Client: The target is a META domain-containing protein: MRLLGVLMAGVGLSLAACGTEVQTGDSGGSDSGGSPVGKSYLSVKLTEDGKVKQLVPGTRIRLDFRDEGALGFHTGCNQLGGMISLAGGTVTMDAYGGTEIGCGAAKQAQDEWLGELLKARPTWKVEADTLTLTRGGTTLVLKDRKIVEPDLPIAGTKWTVDGVMSGEAVEHFYGLAPAYFTIEGERITGSTGCNAFEGPVTRTTTTLSVGALAMTLVGCLGDTARLDGAVIGVLGSPLTYSIDYNRLELRTADGKRGLNLIAKK

My starting minibinder is: MSKETRKIVKAIARQLGMEGFEIDENGNMVYKFLDILRIFKEDKDGNVEVEILKKKGDKYELIEVQKIKIYR

Backbone model:
Amino acid sequence: MRLLGVLMAGVGLSLAACGTEVQTGDSGGSDSGGSPVGKSYLSVKLTEDGKVKQLVPGTRIRLDFRDEGALGFHTGCNQLGGMISLAGGTVTMDAYGGTEIGCGAAKQAQDEWLGELLKARPTWKVEADTLTLTRGGTTLVLKDRKIVEPDLPIAGTKWTVDGVMSGEAVEHFYGLAPAYFTIEGERITGSTGCNAFEGPVTRTTTTLSVGALAMTLVGCLGDTARLDGAVIGVLGSPLTYSIDYNRLELRTADGKRGLNLIAKK
Amino acid sequence: MSKETRKIVKAIARQLGMEGFEIDENGNMVYKFLDILRIFKEDKDGNVEVEILKKKGDKYELIEVQKIKIYR
């Protein structure tokens, strides 16, 4: 049970969406390029003193530039965050914080290295979908996450349950037959890890509504029964959803329950 | 909790979809979602202790304590 479970909250932009559209004159000047604010970036290249350096295997730097100067960042271990200024072409971050998950010395050192790089007042530049940070002999090149890792489509993807939210925490079920589903058109099919199911589904870009399910009636026990009940319970409610690359988050409309799901490549 | 620390905690929490914090009478950040209450308390070392409580009837029971380290 973790406060900072892997949650890329697909907090939808709550839009007063039918407001008047004003064409914004983009007058940012050619030498300033764009802004990273409101975007997420994934590392593609690290160079130190003219030589390409590799990150710890299995890791990748992610920077999330939010409104009001908030920056989220991580490399695949702890979730890190701080407040930044981008004024004058320089990242200014005086302090940051992070969770304390034990991931081994190499990954923890990489987290600290990234935080210290960002505190060292690197210059930044955005050109198209590329963000470059430079400090001394260090150059970190990143690309817009949506270019590098486009969201998978909710339909046609096999989504496997990775965690269950029950209003208190995310529970993971290890060693069980997987619960999963696929959406094709207006039908959802899958398994609770115990029972197979199928039925109608309707969706918008942010919501999912599953109708009555036809299911097998296998009796299951223990954690398998708990997972079965959790999956059926969540799917039986109106849902909101969000996707970040290969991760799907479902939440009941009342906010009390949910599923975290993952797709394999 | 200092203003600087609060802003850092908010930046981390937004990666987790937490917005709309309240400040309690002791200056702690408080986040209620469903039957879960999270209380963010700055400790004597300048880090943040996160108490996670679950509502049981009319009361909240502590179920977990986590820590956010602050790098200054």

Consultant: All structures and binding outcomes here are computed predictions, and none has been measured.

Client: Is Arg38Tyr in the binder likely to hurt the interaction?

Consultant: Yes, it is predicted to. Arg38, on strand 3, rests against target Leu3, whereas tyrosine finds no lasting partner. The binder shifts and its Gln15 gains hydrogen bonds to target Asp64 and Arg66, apparently without compensating. The starting design stays.

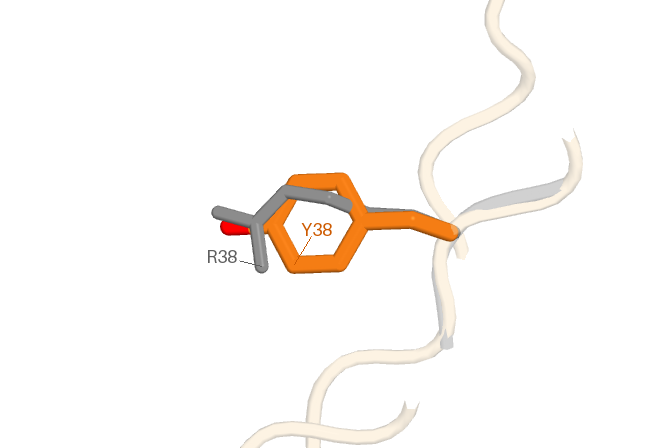
Arg38Tyr, with the old side chain gray and the new orange; target residues, blue in close-ups, are too distant to appear here. Only one of the repeated predictions is pictured each time, with dashes for its possible hydrogen bonds; the description keeps to bonds found in a majority of the models.

Client: Does Phe33Ser/Gln66Met retain, exceed or fall short of the starting design's binding?

Consultant: It exceeds it in the predictions and becomes the best design so far. Phe33, on strand 2, has no stable contact, but the small, polar serine hydrogen-bonds to the backbone of target Gly167. Binder Tyr31 also gains a hydrogen bond to target Glu168, while Met66, on strand 5, grazes target Thr99. Neither replacement can be credited alone.

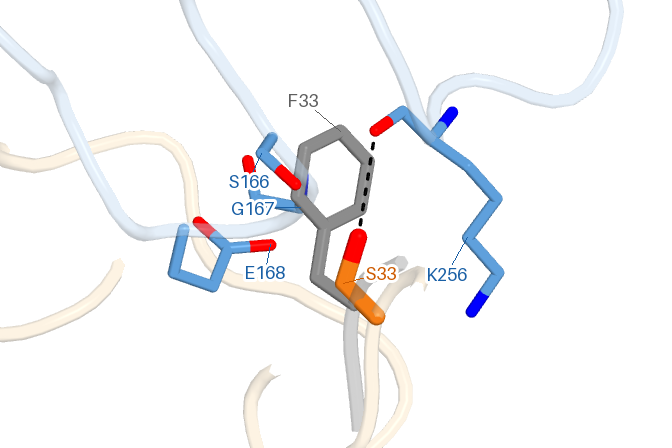
Phe33Ser beside target Ser166, Gly167 and Glu168.

Client: Should I prioritize Ile8Tyr?

Consultant: No, predicted binding falls sharply. Ile8, on helix 1, lies against target Ala95 and Tyr96, and with tyrosine the binder cannot be placed reliably. The ring may be a poor fit for the space that isoleucine fills.

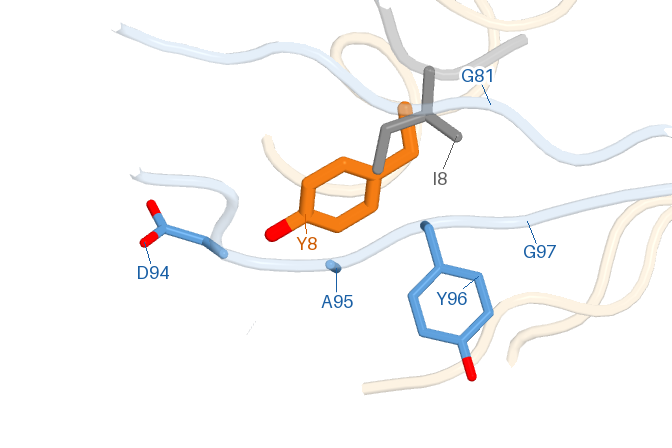
Ile8Tyr with target Ala95, Tyr96 and Gly97.

Client: Would Ile70Val hurt the interaction?

Consultant: Yes, it is expected to, so Ile70 stays. Both side chains, on strand 5, only brush target Tyr96 and Gly97, and binder Ala11 and Ile68 even gain contacts. The contacts don't explain this loss.

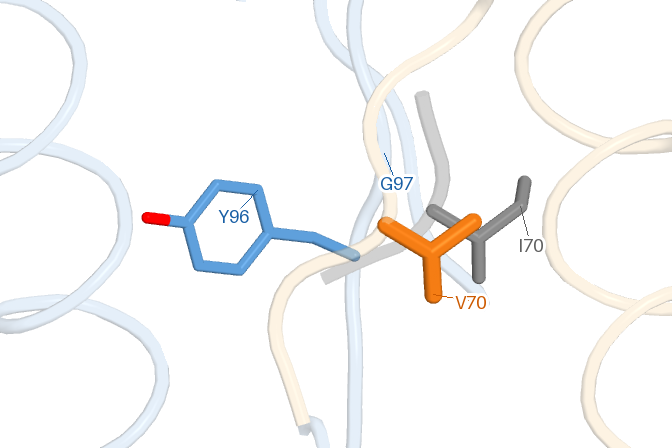
Ile70Val near target Tyr96 and Gly97.

Client: How does Met18Arg/Lys69Gln compare with the best design so far?

Consultant: Its computed binding falls short. Loop residue Met18 leans on target Glu168 and hydrogen-bonds to it through its own backbone; arginine keeps neither contact, despite its complementary charge. Gln69 preserves strand 5's backbone bond to target Gly98, but binder Gln15 loses its bond to target Gln79. Either replacement could be responsible.

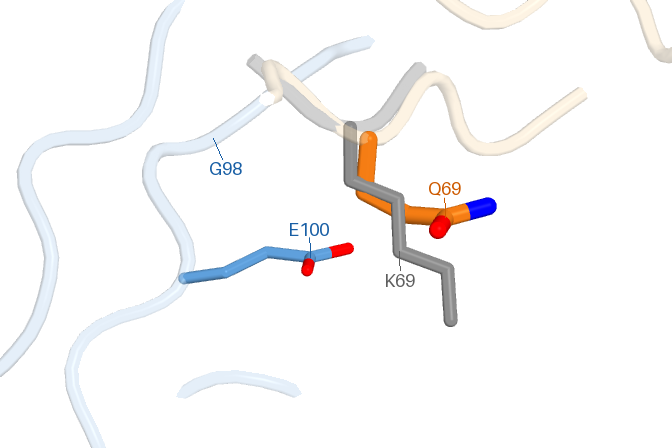
Lys69Gln with target Gly98 and Glu100.

Client: Is Leu16Met/Leu34Gly worth prioritizing?

Consultant: Yes, predicted binding rises, and both replacements carry forward. On helix 1, Met16 settles against target Gln79, which leucine only skims. Loop residue Gly34 gives up leucine's contact with target Ser166. The binder repositions, bringing its Ile12 against target Gln79 and Leu80, and its Tyr31 switches its hydrogen bond from target Glu168 to the Val170 backbone. Added flexibility from either replacement may allow this fit.

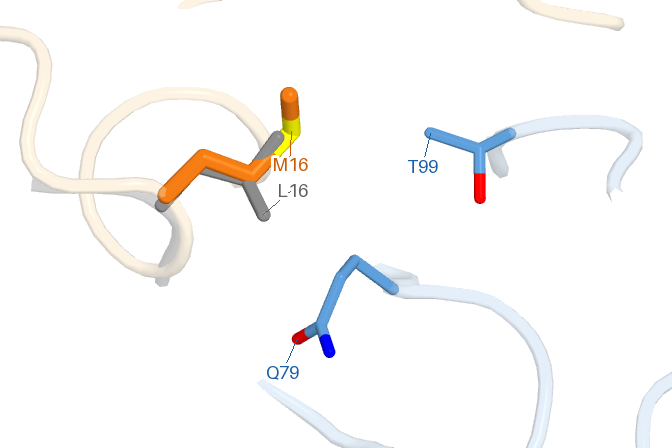
Leu16Met with target Gln79 and Thr99.

Client: Is Ile8Met likely to do harm?

Consultant: Yes, the predicted loss is large. Methionine still meets target Ala95 and Tyr96, though binder Tyr31 loses its bond to target Val170. That hardly explains the size of the drop. Since tyrosine also fares badly, this position may need isoleucine's compact, branched shape.

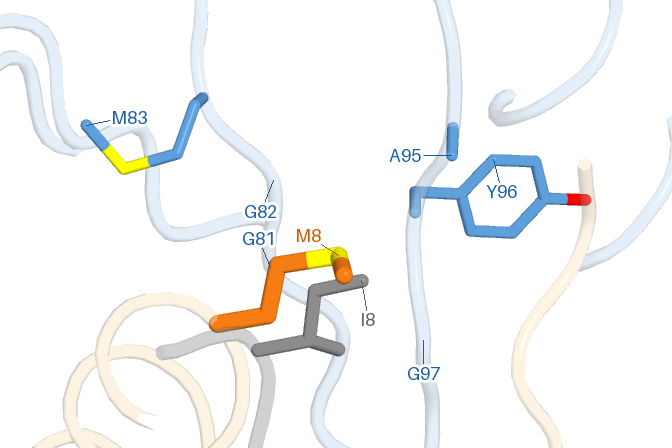
Ile8Met among target Gly81, Met83, Ala95 and Tyr96.

Client: Does Gly34Arg/Lys69Ser match, beat or trail the best design so far?

Consultant: It roughly matches it in modelled binding and isn't adopted. Arg34 contacts target Glu171, which glycine scarcely reaches, and forms a salt bridge with target Asp223. Ser69 keeps the backbone bond to target Gly98 and adds a hydrogen bond to Glu100. These polar gains may merely repay the cost of displacing water.

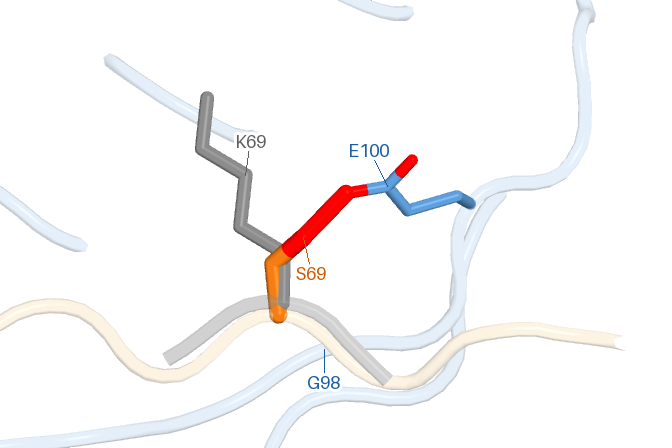
Lys69Ser with target Gly98 and Glu100.

Client: Should I give Lys32Arg priority?

Consultant: There's no particular reason to, as expected binding is about the same. Both positively charged side chains, on strand 2, have only marginal contact with target Ala169. Lys32 stays.

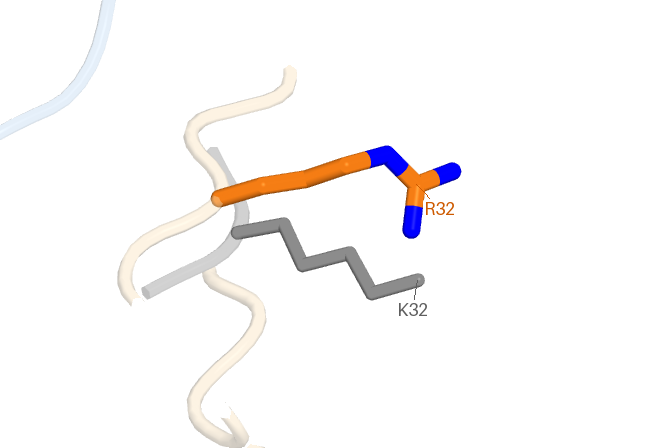
Lys32Arg, with no target residue near enough to draw.

Client: Would Gly17Val weaken the interaction?

Consultant: Yes, severely, according to the predictions. Gly17 sits in the loop after helix 1 and grazes target Val170; valine instead grazes target Asn260. Such faint contacts explain little, but the loop may need a backbone conformation that glycine adopts more easily.

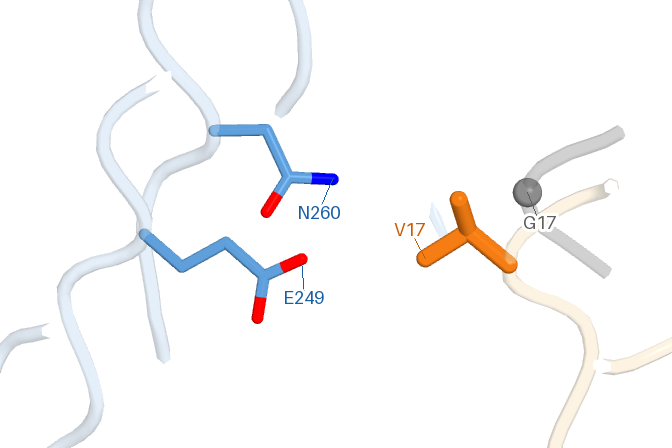
Gly17Val with target Glu249 and Asn260.

Client: Where does Glu19Tyr/Tyr31Met stand against the best design so far?

Consultant: It retains about the same predicted binding and isn't carried forward. Loop position 19 hardly reaches target Glu168 either way. Met31 loses tyrosine's hydrogen bond to the target Val170 backbone, while binder Gln15 gains one to target Arg66. The Tyr31 bond therefore seems dispensable, at least in this combination.

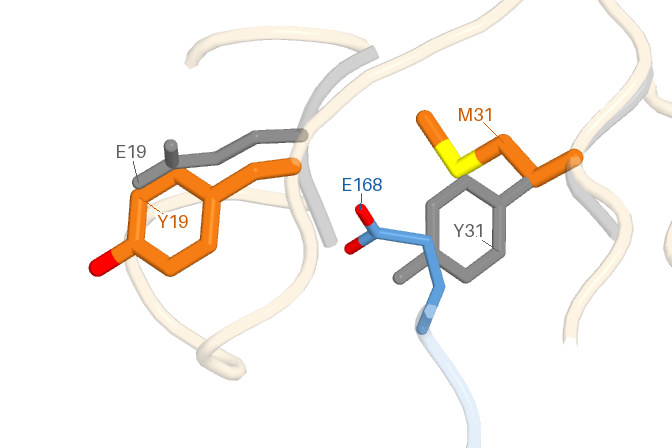
Glu19Tyr/Tyr31Met with target Glu168.

Client: Should Gln15Ile be among the binders I make first?

Consultant: No, computed binding drops steeply. Gln15, on helix 1, hydrogen-bonds to target Gln79 and the Phe73 backbone. Isoleucine touches target Arg66 and Gly72, but its side chain cannot form those bonds. The binder shifts, and its Ile12 leaves target Gln79 and Leu80, suggesting that glutamine's amide helps position the helix.

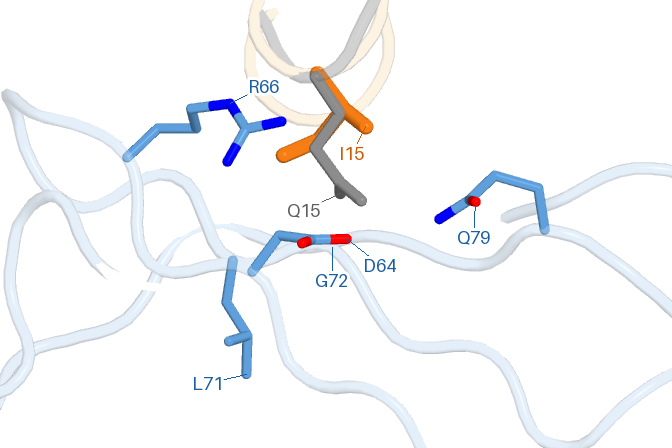
Gln15Ile with target Arg66, Gly72 and Gln79.

Client: Is Ala11Val likely to hurt?

Consultant: No, it is predicted to help, and this variant becomes the best design so far. On helix 1, valine keeps alanine's backbone hydrogen bond to target Arg66 and its contact with Gly81, and also reaches target Ala70. Its two extra methyl groups probably fill a small hollow, although binder Ile12 loses contact with target Gly81.

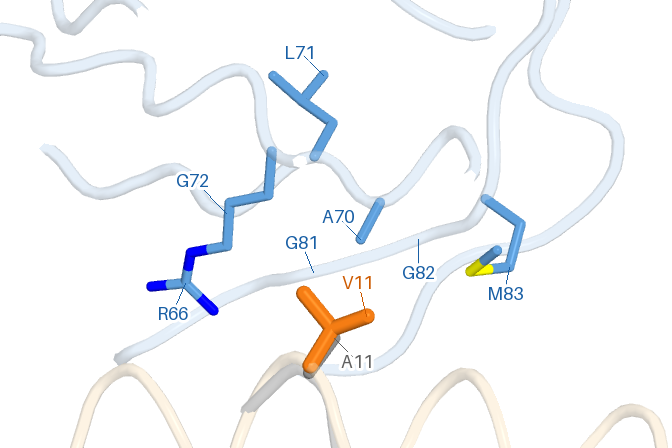
Ala11Val among target Arg66, Ala70 and Gly81.

Client: Does Gly20His/Ile70Trp retain, exceed or fall short of that design's binding?

Consultant: It falls far short in the predictions. Both positions gain firmer contacts: loop residue His20 with target Met165 and Glu168, and Trp70 with target Gly97. However, binder Ile8 comes away from target Ala95 and Tyr96, and Val11 loses its bond to target Arg66. The bulk of either replacement may unseat the helix.

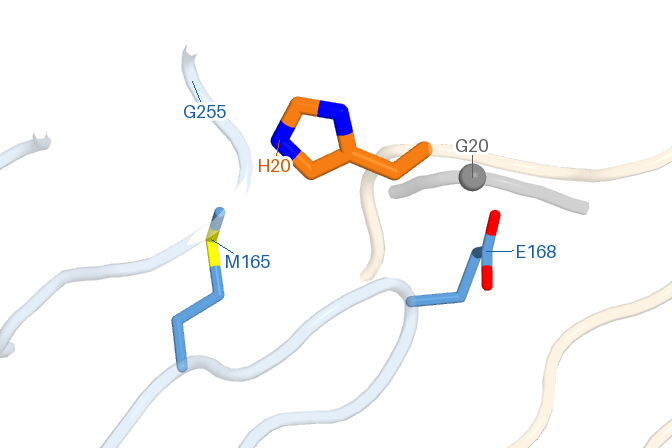
Gly20His with target Met165 and Glu168.

Client: Would you prioritize Val11Leu/Glu19Met?

Consultant: No, expected binding falls. Leu11 adds contacts with target Leu71 and Gly82 but loses the backbone bond to Arg66, and binder Ile12 and Arg14 lose contact with target Leu80 and Arg66, respectively. Position 19 remains peripheral. Leucine may be too large, though this variant doesn't isolate its effect.

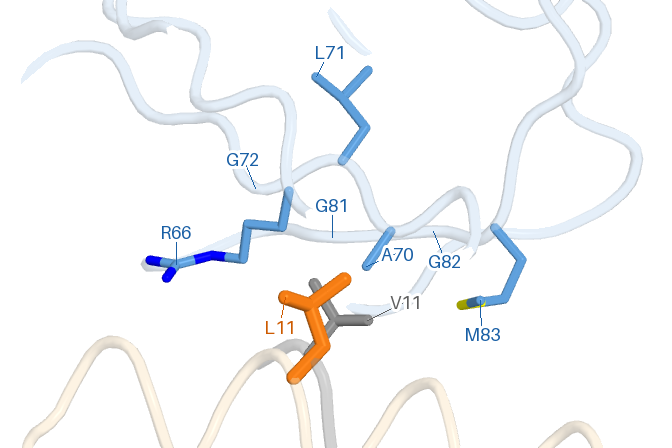
Val11Leu among target Ala70, Leu71, Gly81 and Gly82.

Client: Could Val11Asn hurt the interaction?

Consultant: Yes, modelled binding is much weaker. Asparagine hydrogen-bonds to the backbones of target Leu71 and Gly82, but gives up valine's contacts with Arg66, Ala70 and Gly81. Binder Ile12 and Arg14 lose contacts too, and Gln15 loses its bond to target Gln79. A snug nonpolar fit appears to matter more here than new hydrogen bonds.

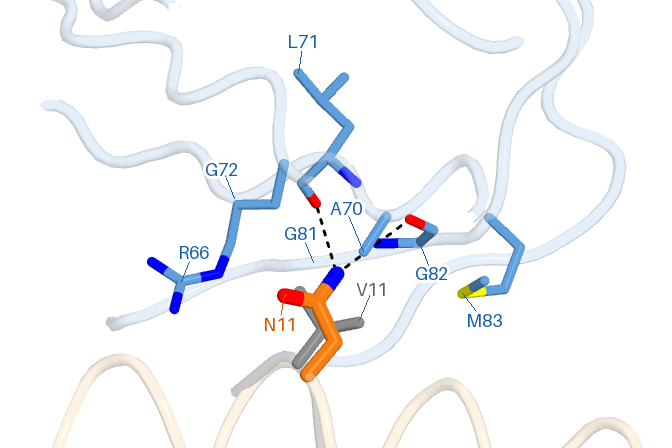
Val11Asn among target Arg66, Leu71 and Gly82.

Client: Which design is best overall?

Consultant: The one carrying Ala11Val/Leu16Met/Phe33Ser/Leu34Gly/Gln66Met, which is predicted to bind far better than the start, with a confidently modelled interface: MSKETRKIVKVIARQMGMEGFEIDENGNMVYKSGDILRIFKEDKDGNVEVEILKKKGDKYELIEVMKIKIYR

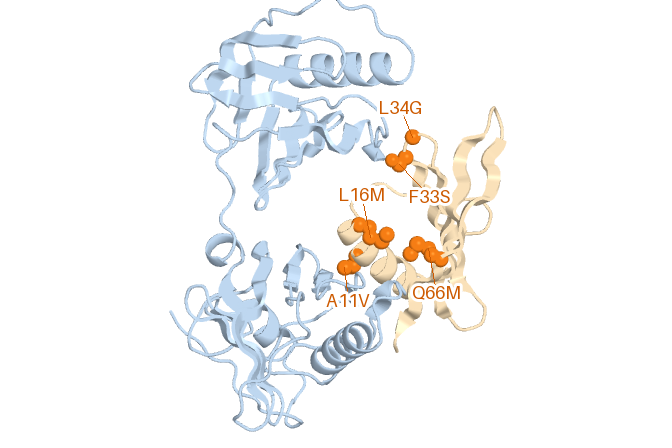
The final complex, with the target pale blue, the binder pale orange and side chains that differ from the start as orange spheres.

Client: What does this target want from a binder?

Consultant: The predictions favor a closely fitted helix 1. That means isoleucine at 8 against target Ala95 and Tyr96, a small, branched, nonpolar valine at 11 against target Ala70 and Gly81, and glutamine at 15 to hydrogen-bond with target Arg66 and Gln79. The binder's hydrophobic Ile12 and Met16 also rest on target Gln79.

Alongside the helix, binder Lys67, Lys69 and Tyr71 on strand 5 pair backbone to backbone with target Glu100, Gly98 and Tyr96. At position 69, that bond persists with every side chain tried. On strand 2, binder Tyr31 and Ser33 hydrogen-bond to the target Val170 backbone, though Tyr31 looks replaceable. Small residues at 33 and 34 and methionines at 16 and 66 are favored, but only on the evidence of paired replacements.

The predictions argue against tyrosine or methionine at 8, asparagine and possibly leucine at 11, isoleucine at 15, valine at 17 or 70, tyrosine at 38, and bulky residues at 20 and 70 together. Above all, they disfavor new contacts that come at the expense of the helix's fit.